This target is a thioredoxin-like fold domain-containing protein from a Chloroflexota bacterium, and the binder set against it is a nanobody. Every structure and ranking below was computed, not measured, so laboratory binding could turn out differently.

Target sequence: MPLLRDADRQGLRQQLEKLTTPVKLVFFTQALDCEYCGLTKQVLEEITSLTDKVQLQEYNFQVDKQAVFDYKIARVPAIAVVRMESPKLLITGSEKPVERDYGIRYYGVPAGFEFAALISDIMDVSSGDSGLSAQTKSILKQLQEPLHLQVFSTPT

Starting nanobody: QVQLQESGGGLVQPGGSLRLSCAASGFTVDKTNMRWYRQAPGEEREFVAFIPGYFDAANYADSVKGRFTISRDNGKNTLYLQMNSLKPEDTAVYFCVADPGPGVESWGQGTQVTVSS

Predicted starting complex, target first:
């Protein structure tokens, strides 16, 4: 049985139909000592089942050390939300998309408030800077440096 | 304004069953992380059960797994705790807890459950 009720799934599908640029959910997990890794994977798989514009890339936190360092992952379960852009000019067709990482990270299972935030972040990342909150955009402008946005979820 | 009202507590014999209810207003139970906690006299509050907002996937303390079931009725905006095979150690005040956003946690007044022969 899916995690979401039918009405919520239908609403989410309609929202995700509006995605333009593909988004990748980079999911970090481990087999041992991760109570919420399984539930988090189910949540992400349900999202990806509703659209072909959201992809899931899974890494093992204990094995895939290069990815852990590259995405700056501190603990599991973890989700990085990245935009999949195609290179501009001089590249046509089947070239590998370039990732753009705005620094969005989720730790723990994205449930309740954090689920709504994850969906909003997917939509914002797909559209580029136009979807970032006014508060976040104001902070970035003031700092004049890249920021990493982190969202933590602790269900217990 | 968030409000939580627990009910359904009482005196029950060991092995018996009770169903606790938590009527909620000011937010939607369906979309909110909801929990049950309990507190026995002289003890700290203890986690009992969790149901995430949006998802029908529950989590339980080891001490109640297989005996307790958390659920909700979105039409009535109400959270439930079905308690089966009750033991004297389950005696406590049970609290409904809502977590509607960052740094915001709302607790009900509690309902007493007493398991005694």
């Amino acid at each position: 049985m899916p995690l979401l009720r039918d009405a919520d799934r239908q609403g989410l599908r309609q929202q995700l139909e509006k995605l333009t640029t593909p988004v990748k959910l980079v999911f970090f997990t481990q087999a041992l000592d991760c109570e919420y890794c399984g539930l988090t994977k189910q949540v992400l798989e349900e999202i990806t089942s509703l659209t072909d514009k959201v992809q899931l890339q899974e890494y093992n936190f204990q094995v895939d050390k290069q990815a852990v360092f590259d995405y700056k992952i501190a603990r599991v379960p973890a989700i990085a939300v990245v935009r999949m852009e195609s290179p501009k000019l001089l590249i046509t067709g089947s070239e590998k998309p370039v990732e753009r990482d705005y620094g969005i990270r989720y730790y723990g299972v994205p449930a309740g408030f954090e689920f709504a935030a994850l969906i909003s972040d997917i939509m914002d990342v797909s559209s580029g800077d136009s979807g970032l909150s006014a508060q976040t955009k104001s902070i970035l402008k003031q700092l004049q440096e890249p920021l990493h946005l982190q969202v933590f979820s602790t269900p217990t | 304004q968030v409000q939580l009202q627990e009910s359904g507590g009482g005196l029950v014999q060991p092995g018996g069953s009770l169903r606790l209810s938590c009527a909620a207003s000011g937010f939607t139970v369906d979309k909110t992380n909801m929990r049950w906690y309990r507190q026995a006299p002289g003890e700290e509050r203890e986690f009992v059960a969790f149901i995430p907002g949006y998802f029908d996937a529950a989590n339980y303390a080891d001490s109640v797994k297989g005996r307790f079931t958390i659920s909700r009725d979105n039409g009535k905006n109400t959270l439930y705790l079905q308690m089966n095979s009750l033991k004297p150690e389950d005696t406590a005040v049970y609290f409904c807890v809502a977590d509607p956003g960052p740094g915001v946690e709302s607790w009900g007044q509690g309902t007493q459950v007493t398991v005694s022969s």

Residues are numbered sequentially along each chain shown, not by an antibody scheme. Target residues Glu35 and Tyr36 lie between Cys34 and Cys37, in the CXXC pattern typical of thioredoxin-like proteins.

The site combines helical residues (Asp8, Leu12, Leu39, Val43, Phe113, Phe115, Ala116) with loops around Pro2 to Arg5, Glu35 and Tyr36, Val109 to Gly112, and Val151 to Ser153. Much of it is greasy, but Arg5 and Asp8 add a charged edge, and exposed backbone at Ala111 and Gly112 offers hydrogen bonds.

In the starting pose, binder CDR2 covered the greasy center, with Tyr54 against target Gly112 and Phe115, and Phe55 against Leu3, Leu4, Val43, Ala111 and Phe115. In CDR1, the Asn33 side chain hydrogen-bonded to the backbone of Ala111 and Gly112, while Asp30 formed a salt bridge with Arg5 but sat close to the like charge of Asp8. In CDR3, Pro102 rested on Phe113.

## Positions 30, 52 and 105

The first variant combined Asp30Ser + Pro52Ala + Glu105Leu, and it ranked worse than the starting design, which stayed the running best. Asp30 had held the salt bridge with target Arg5, Pro52 had only grazed Ala111, and Glu105 had no lasting contact. The variant's own pose was too uncertain to read. Uncharged serine cannot replace that salt bridge, which may have contributed, but the three substitutions were not separated.

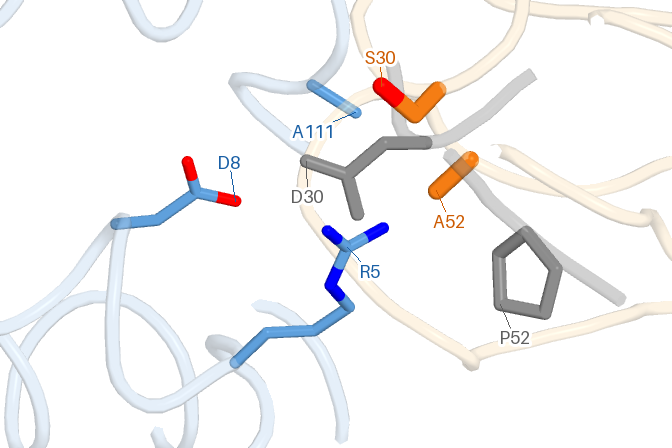
Asp30Ser and Pro52Ala near target Arg5, Asp8 and Ala111, with old side chains gray, new ones orange and target residues blue. Each close-up shows one of several predicted models, with close polar atoms joined by dashes; the text follows the consensus of the predictions, so the two can differ.

## Position 31

Lys31Tyr, in CDR1, ranked better and was carried forward. Lys31 had made only slight contact with target Gly112 and Phe113. Tyr31 instead hydrogen-bonded to Arg5 and Asp8 and lay against Asp8. Tyrosine probably suits this edge because it offers both a polar hydroxyl and a broad ring. Elsewhere, binder Phe50 gained contact with Tyr36, and Asp30 no longer crowded Asp8.

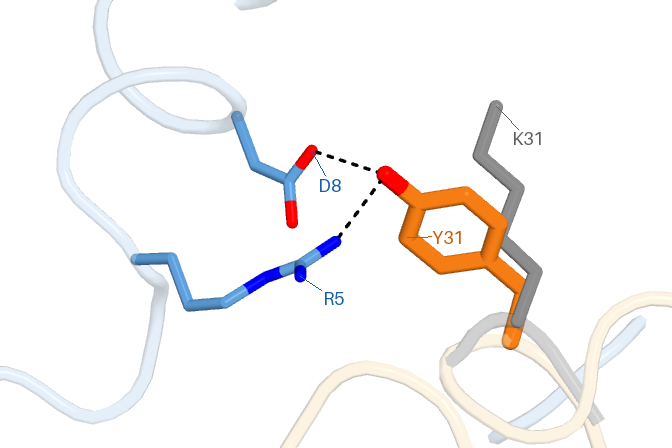
Lys31Tyr beside target Arg5 and Asp8.

## Positions 54, 99 and 102

Tyr54His + Asp99Glu + Pro102Gln came out far behind in the prediction, so none of the three was kept. In the running best, Tyr54 lay on target Leu4, Gly112 and Phe115, Pro102 covered Phe113, and Asp99 just reached Phe113. The variant had no trustworthy pose. Histidine and glutamine are more polar than the residues they replaced, a plausible handicap on this greasy surface, though the blame cannot be divided.

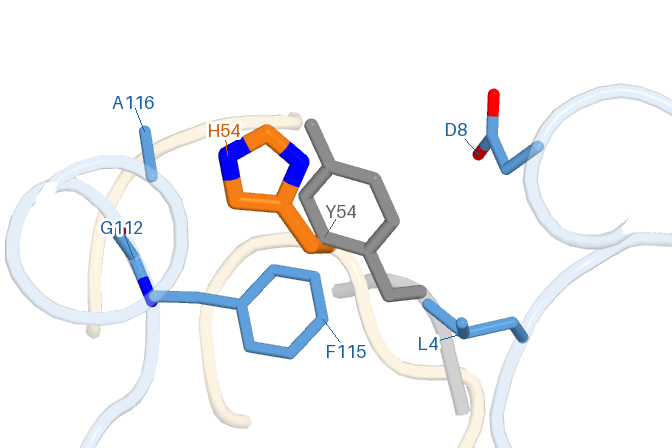
Tyr54His with target Leu4, Asp8, Gly112, Phe115 and Ala116.

## Positions 30 and 100

Asp30Trp + Pro100Arg ranked far higher, and both substitutions joined the running best. Asp30's salt bridge with target Arg5 gave way to Trp30 packing on the same residue. At 100, in CDR3, both proline and arginine made only marginal contact with Phe113. The large aromatic surface of Trp30 may account for much of the gain, but the pair was never split, so Arg100 could also have helped.

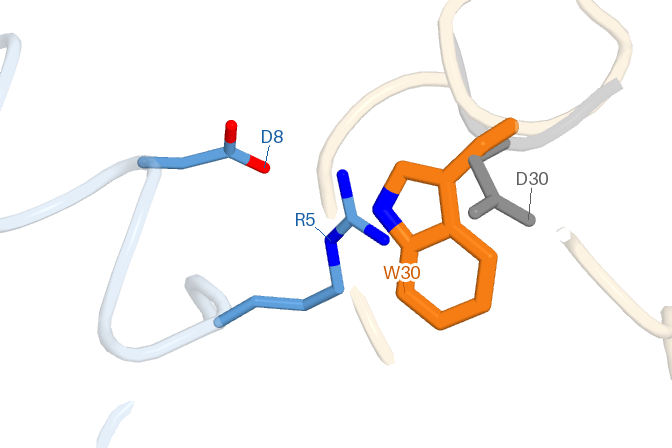
Asp30Trp beside target Arg5 and Asp8.

## Positions 50, 54 and 101

Phe50Asn + Tyr54Asn + Gly101Asn ranked far lower and was dropped. Phe50 had rested on target Tyr36 and Pro155, and Tyr54 on Leu4, Gly112 and Phe115; Gly101 had merely skimmed Phe113. No reliable contacts could be read for the variant. Two aromatic side chains became small polar ones, which probably left less greasy surface to offer, but the individual effects remain unknown.

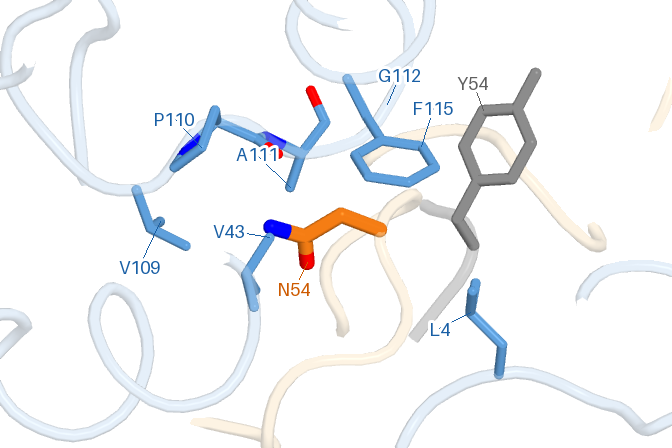
Tyr54Asn, laid onto the earlier design's pose, with target Leu4, Val43, Val109, Pro110, Ala111, Gly112 and Phe115.

## Position 50

Phe50Met came out behind in the prediction, and Phe50 was retained. Here the substitution stood alone. Phe50's contacts with target Tyr36 and Pro155 disappeared, and Met50 found no lasting partner. The backbone-to-backbone hydrogen bond between binder Asp56 and target Leu3 was lost too. Methionine is also greasy, so the missing aromatic ring is the likelier problem.

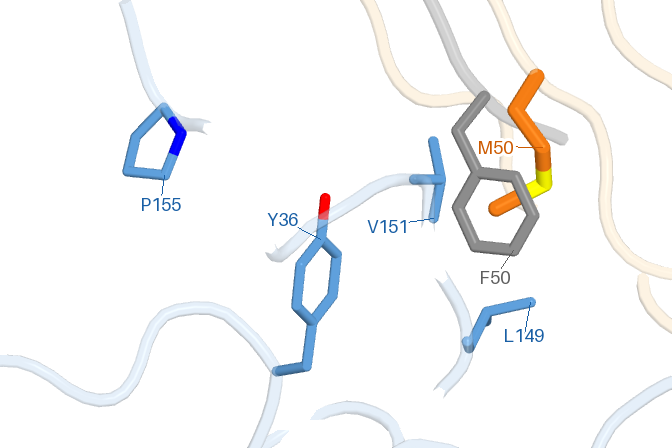
Phe50Met near target Tyr36, Leu149, Val151 and Pro155.

## Position 57

Ala57Tyr ranked level with the running best, which was left unchanged. Both Ala57 and Tyr57 packed on target Leu39. The much larger tyrosine gained no further listed partner, which may be why its size brought no predicted benefit.

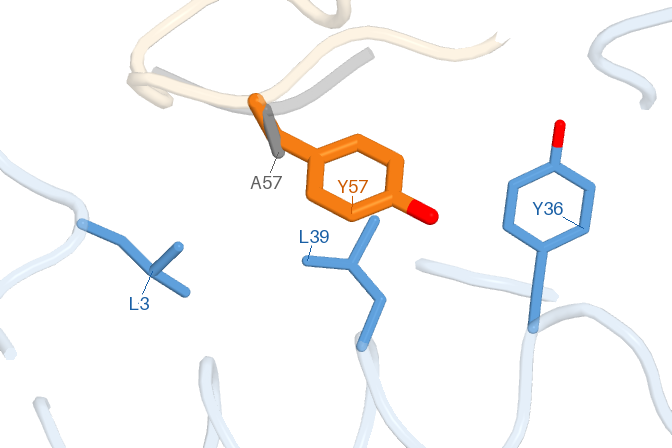
Ala57Tyr with target Leu3, Tyr36 and Leu39.

## Positions 33, 54 and 101

Asn33Trp + Tyr54Glu + Gly101Ser ranked far worse, and the running best stood. The Asn33 side chain had hydrogen-bonded to the backbone of target Ala111 and Gly112 and to Glu114, while also touching Ala111. Tyr54 had covered Leu4, Gly112 and Phe115, and Gly101 had brushed Phe113. The variant could not be placed with confidence. A charged glutamate is an unlikely match for Leu4 and Phe115, but the loss of Asn33 may have mattered as much.

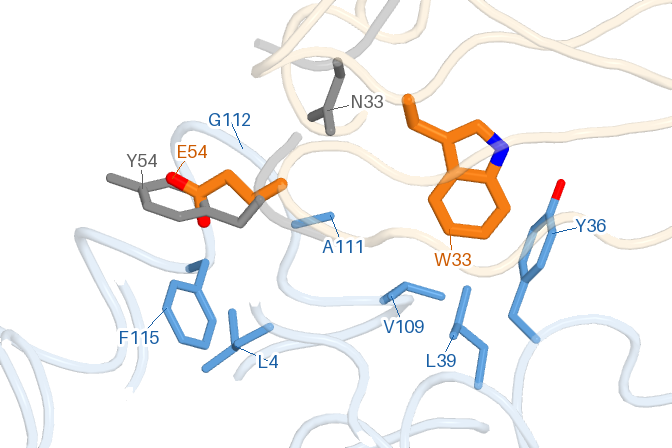
Asn33Trp and Tyr54Glu with target Leu4, Tyr36, Leu39, Val109, Ala111, Gly112 and Phe115.

## Position 54

Tyr54Trp ranked better and became part of the running best. Trp54 kept tyrosine's packing on target Leu4, Gly112 and Phe115, added Asp8, and hydrogen-bonded through its side chain to the backbone of Gly112. Its larger aromatic surface, still able to hydrogen-bond, is a reasonable explanation for this single-substitution gain.

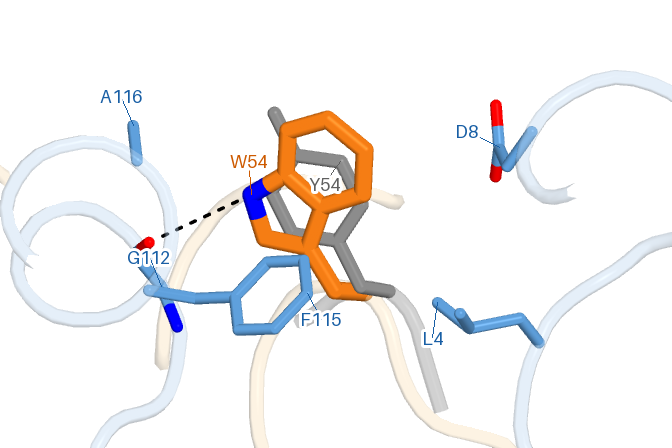
Tyr54Trp with target Leu4, Asp8, Gly112, Phe115 and Ala116.

## Positions 52, 100 and 102

Pro52Lys + Arg100Tyr + Pro102Trp came out far behind in the prediction and was not adopted. Pro52 had lightly touched target Leu39 and Ala111, Arg100 had done the same with Phe113, and Pro102 had packed on Phe113 and Gln144. The new contacts could not be resolved. Charged lysine seems poorly matched to Leu39 and Ala111, but this variant cannot show which substitution did the damage.

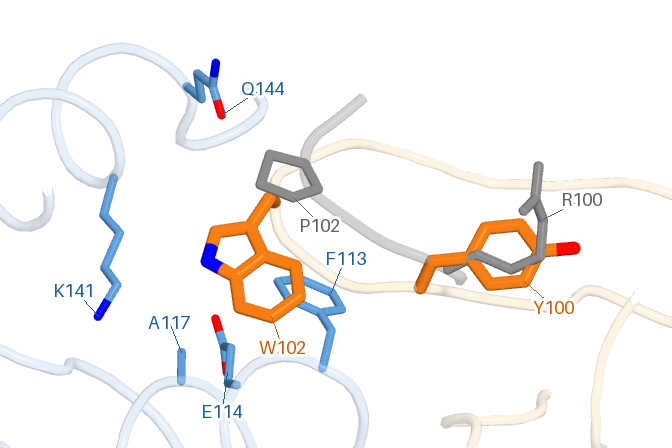
Arg100Tyr and Pro102Trp, laid onto the earlier design's pose, with target Phe113, Glu114, Ala117, Lys141 and Gln144.

## Position 104

Val104Leu ranked about equal, so Val104 stayed. Neither side chain had a lasting contact with the target. With one greasy residue replacing another away from the interface, little change would be expected.

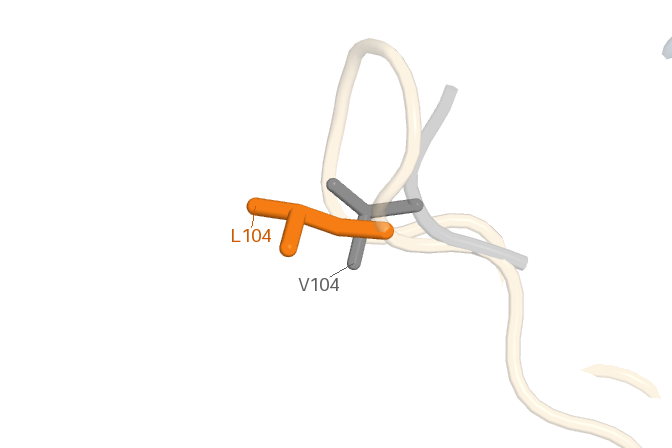
Val104Leu, with no target residue close enough to be drawn.

## Positions 54, 99 and 105

Trp54Tyr + Asp99Gly + Glu105Leu ranked far lower, and the running best kept all three original residues. Trp54 had been packing on target Leu4, Asp8, Gly112 and Phe115; Asp99 had scarcely met Phe113, and Glu105 had no lasting contact. No firm pose emerged. Trp54Tyr alone would simply restore the earlier running best, which had ranked lower by a smaller margin, so the other substitutions probably contributed. The contacts do not show how.

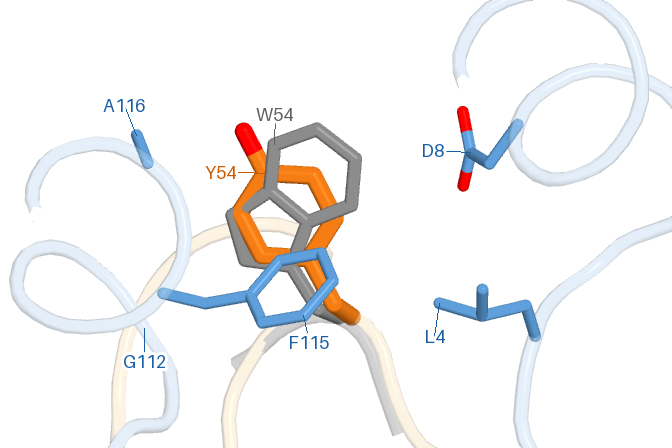
Trp54Tyr with target Leu4, Asp8, Gly112, Phe115 and Ala116.

## Position 105

Glu105Gln made no real difference to the ranking and was not carried forward. Neither residue held a lasting target contact, so removing the charge apparently mattered little. The predicted pose did shift, for reasons the contacts do not reveal.

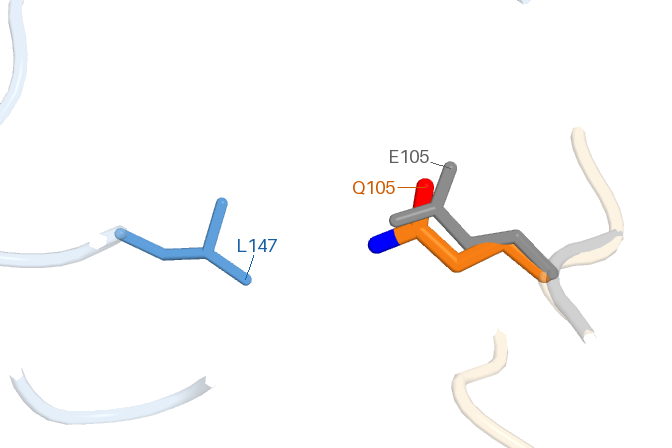
Glu105Gln near target Leu147, with the old binder laid onto the new pose.

## Positions 52, 55 and 103

Pro52Met + Phe55Leu + Gly103Met came out ahead in the prediction, and all three were carried forward. Met52 packed on target Tyr36, Leu39 and Ala111, where Pro52 had touched only the last two, and lightly. Leu55 kept Val43, Ala111 and Phe115 but gave up Leu3 and Leu4. Position 103 had no lasting contact before or after.

Elsewhere, Trp30 gained a hydrogen bond to Asp8, Trp54 reached Leu12, and Asp56 packed on Leu3. Against that, Phe50 lost Tyr36, and Trp54 lost Leu4 and its hydrogen bond to the Gly112 backbone. Methionine's longer greasy side chain may have helped, but the trio was not separated.

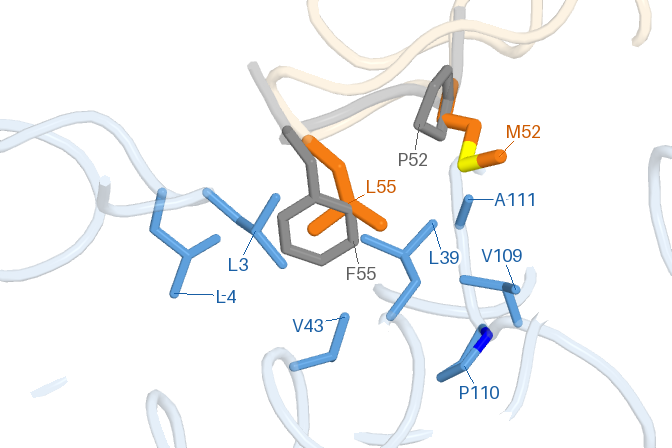
Pro52Met and Phe55Leu with target Leu3, Leu4, Leu39, Val43, Val109, Pro110 and Ala111.

## Positions 30 and 101

Trp30Tyr + Gly101Pro ranked worse, leaving Trp30 and Gly101 in place. Tyr30 still packed on target Arg5 but lost the hydrogen bond to Asp8. Position 101 remained a marginal neighbor of Phe113. Asn33 also lost its hydrogen bond to the Ala111 backbone, and Trp54 its contact with Leu12. Tyrosine's smaller ring system may be part of the reason, though Pro101 could share it.

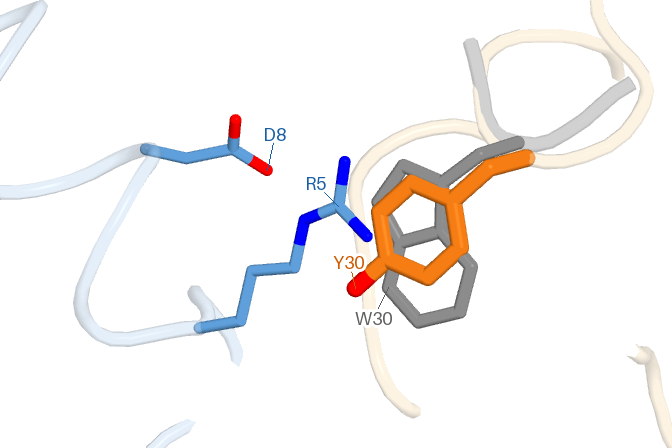
Trp30Tyr beside target Arg5 and Asp8.

## Position 53

Gly53Asn ranked far worse, and Gly53 was kept. Gly53 had formed a backbone-to-backbone hydrogen bond with target Gly112; the variant gave no dependable pose. Since this substitution was tested alone, the large drop belongs to it. Glycine has no side chain, so asparagine's added bulk may have disturbed the close backbone approach.

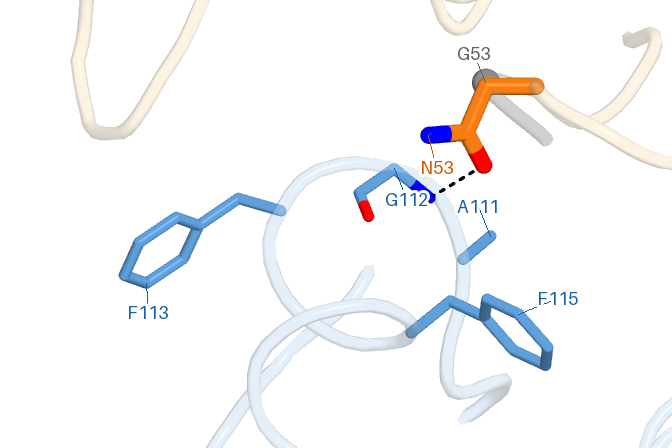
Gly53Asn with target Ala111, Gly112, Phe113 and Phe115.

## Positions 53, 55 and 56

Gly53Glu + Leu55Thr + Asp56Glu ranked far lower, so the running best did not change. It had Gly53 and Asp56 in backbone-to-backbone hydrogen bonds with target Gly112 and Leu3, respectively, and Leu55 packed on Val43, Ala111 and Phe115. The variant's interface was unresolved. Bulk at position 53 is again a plausible cause, but the other two substitutions may have added to the loss.

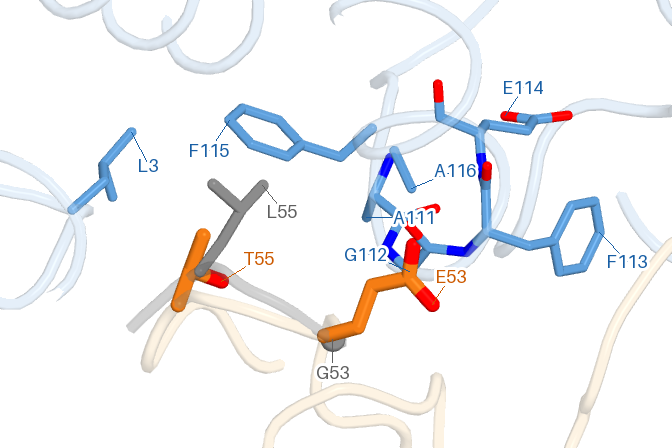
Gly53Glu and Leu55Thr, laid onto the earlier design's pose, with target Leu3, Ala111, Gly112, Phe113, Glu114, Phe115 and Ala116.

## The final design

The overall best was the running best that took in Pro52Met + Phe55Leu + Gly103Met, on top of Lys31Tyr, Asp30Trp + Pro100Arg and Tyr54Trp. It ranked far better than the start, with a confidently predicted interface.

Final nanobody: QVQLQESGGGLVQPGGSLRLSCAASGFTVWYTNMRWYRQAPGEEREFVAFIMGWLDAANYADSVKGRFTISRDNGKNTLYLQMNSLKPEDTAVYFCVADRGPMVESWGQGTQVTVSS

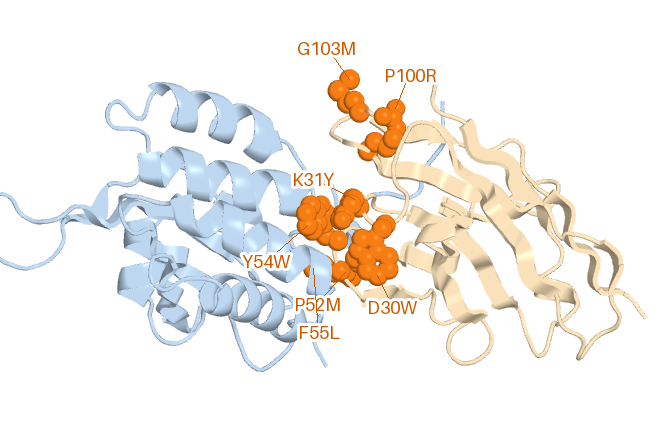
The whole final complex, with the target pale blue, the binder pale orange and side chains that differ from the start shown as orange spheres.

## What this target wants from a binder

The predictions favor a CDR2 that fills the greasy center. Position 54 carries much of it and favors a large aromatic, with tryptophan ahead of tyrosine; histidine, asparagine and glutamate appeared only in losing combinations. Position 55 favors a greasy residue, either phenylalanine or leucine, while threonine fell within a losing trio. Methionine at 52 looks promising against Tyr36, Leu39 and Ala111, but was never tested alone.

Glycine at 53 is the clearest residue to keep: asparagine alone brought a large predicted drop. Phenylalanine at 50 was preferred over methionine in an earlier pose, although its contact with Tyr36 later vanished. Alanine suffices at 57.

At the charged edge formed by Arg5 and Asp8, tyrosine at 31 is favored on its own evidence. Tryptophan at 30 is favored too, with the caution that position 30 always changed alongside others. Asparagine at 33 is worth keeping for its side-chain hydrogen bonds to the target backbone, and proline at 102 for its packing on Phe113, though replacements at both were tested only in combinations.

The predictions advise against bulk at 53 and against polar or charged side chains facing the greasy center. They suggest little to gain from Val104Leu or Glu105Gln, where the binder has no lasting contact.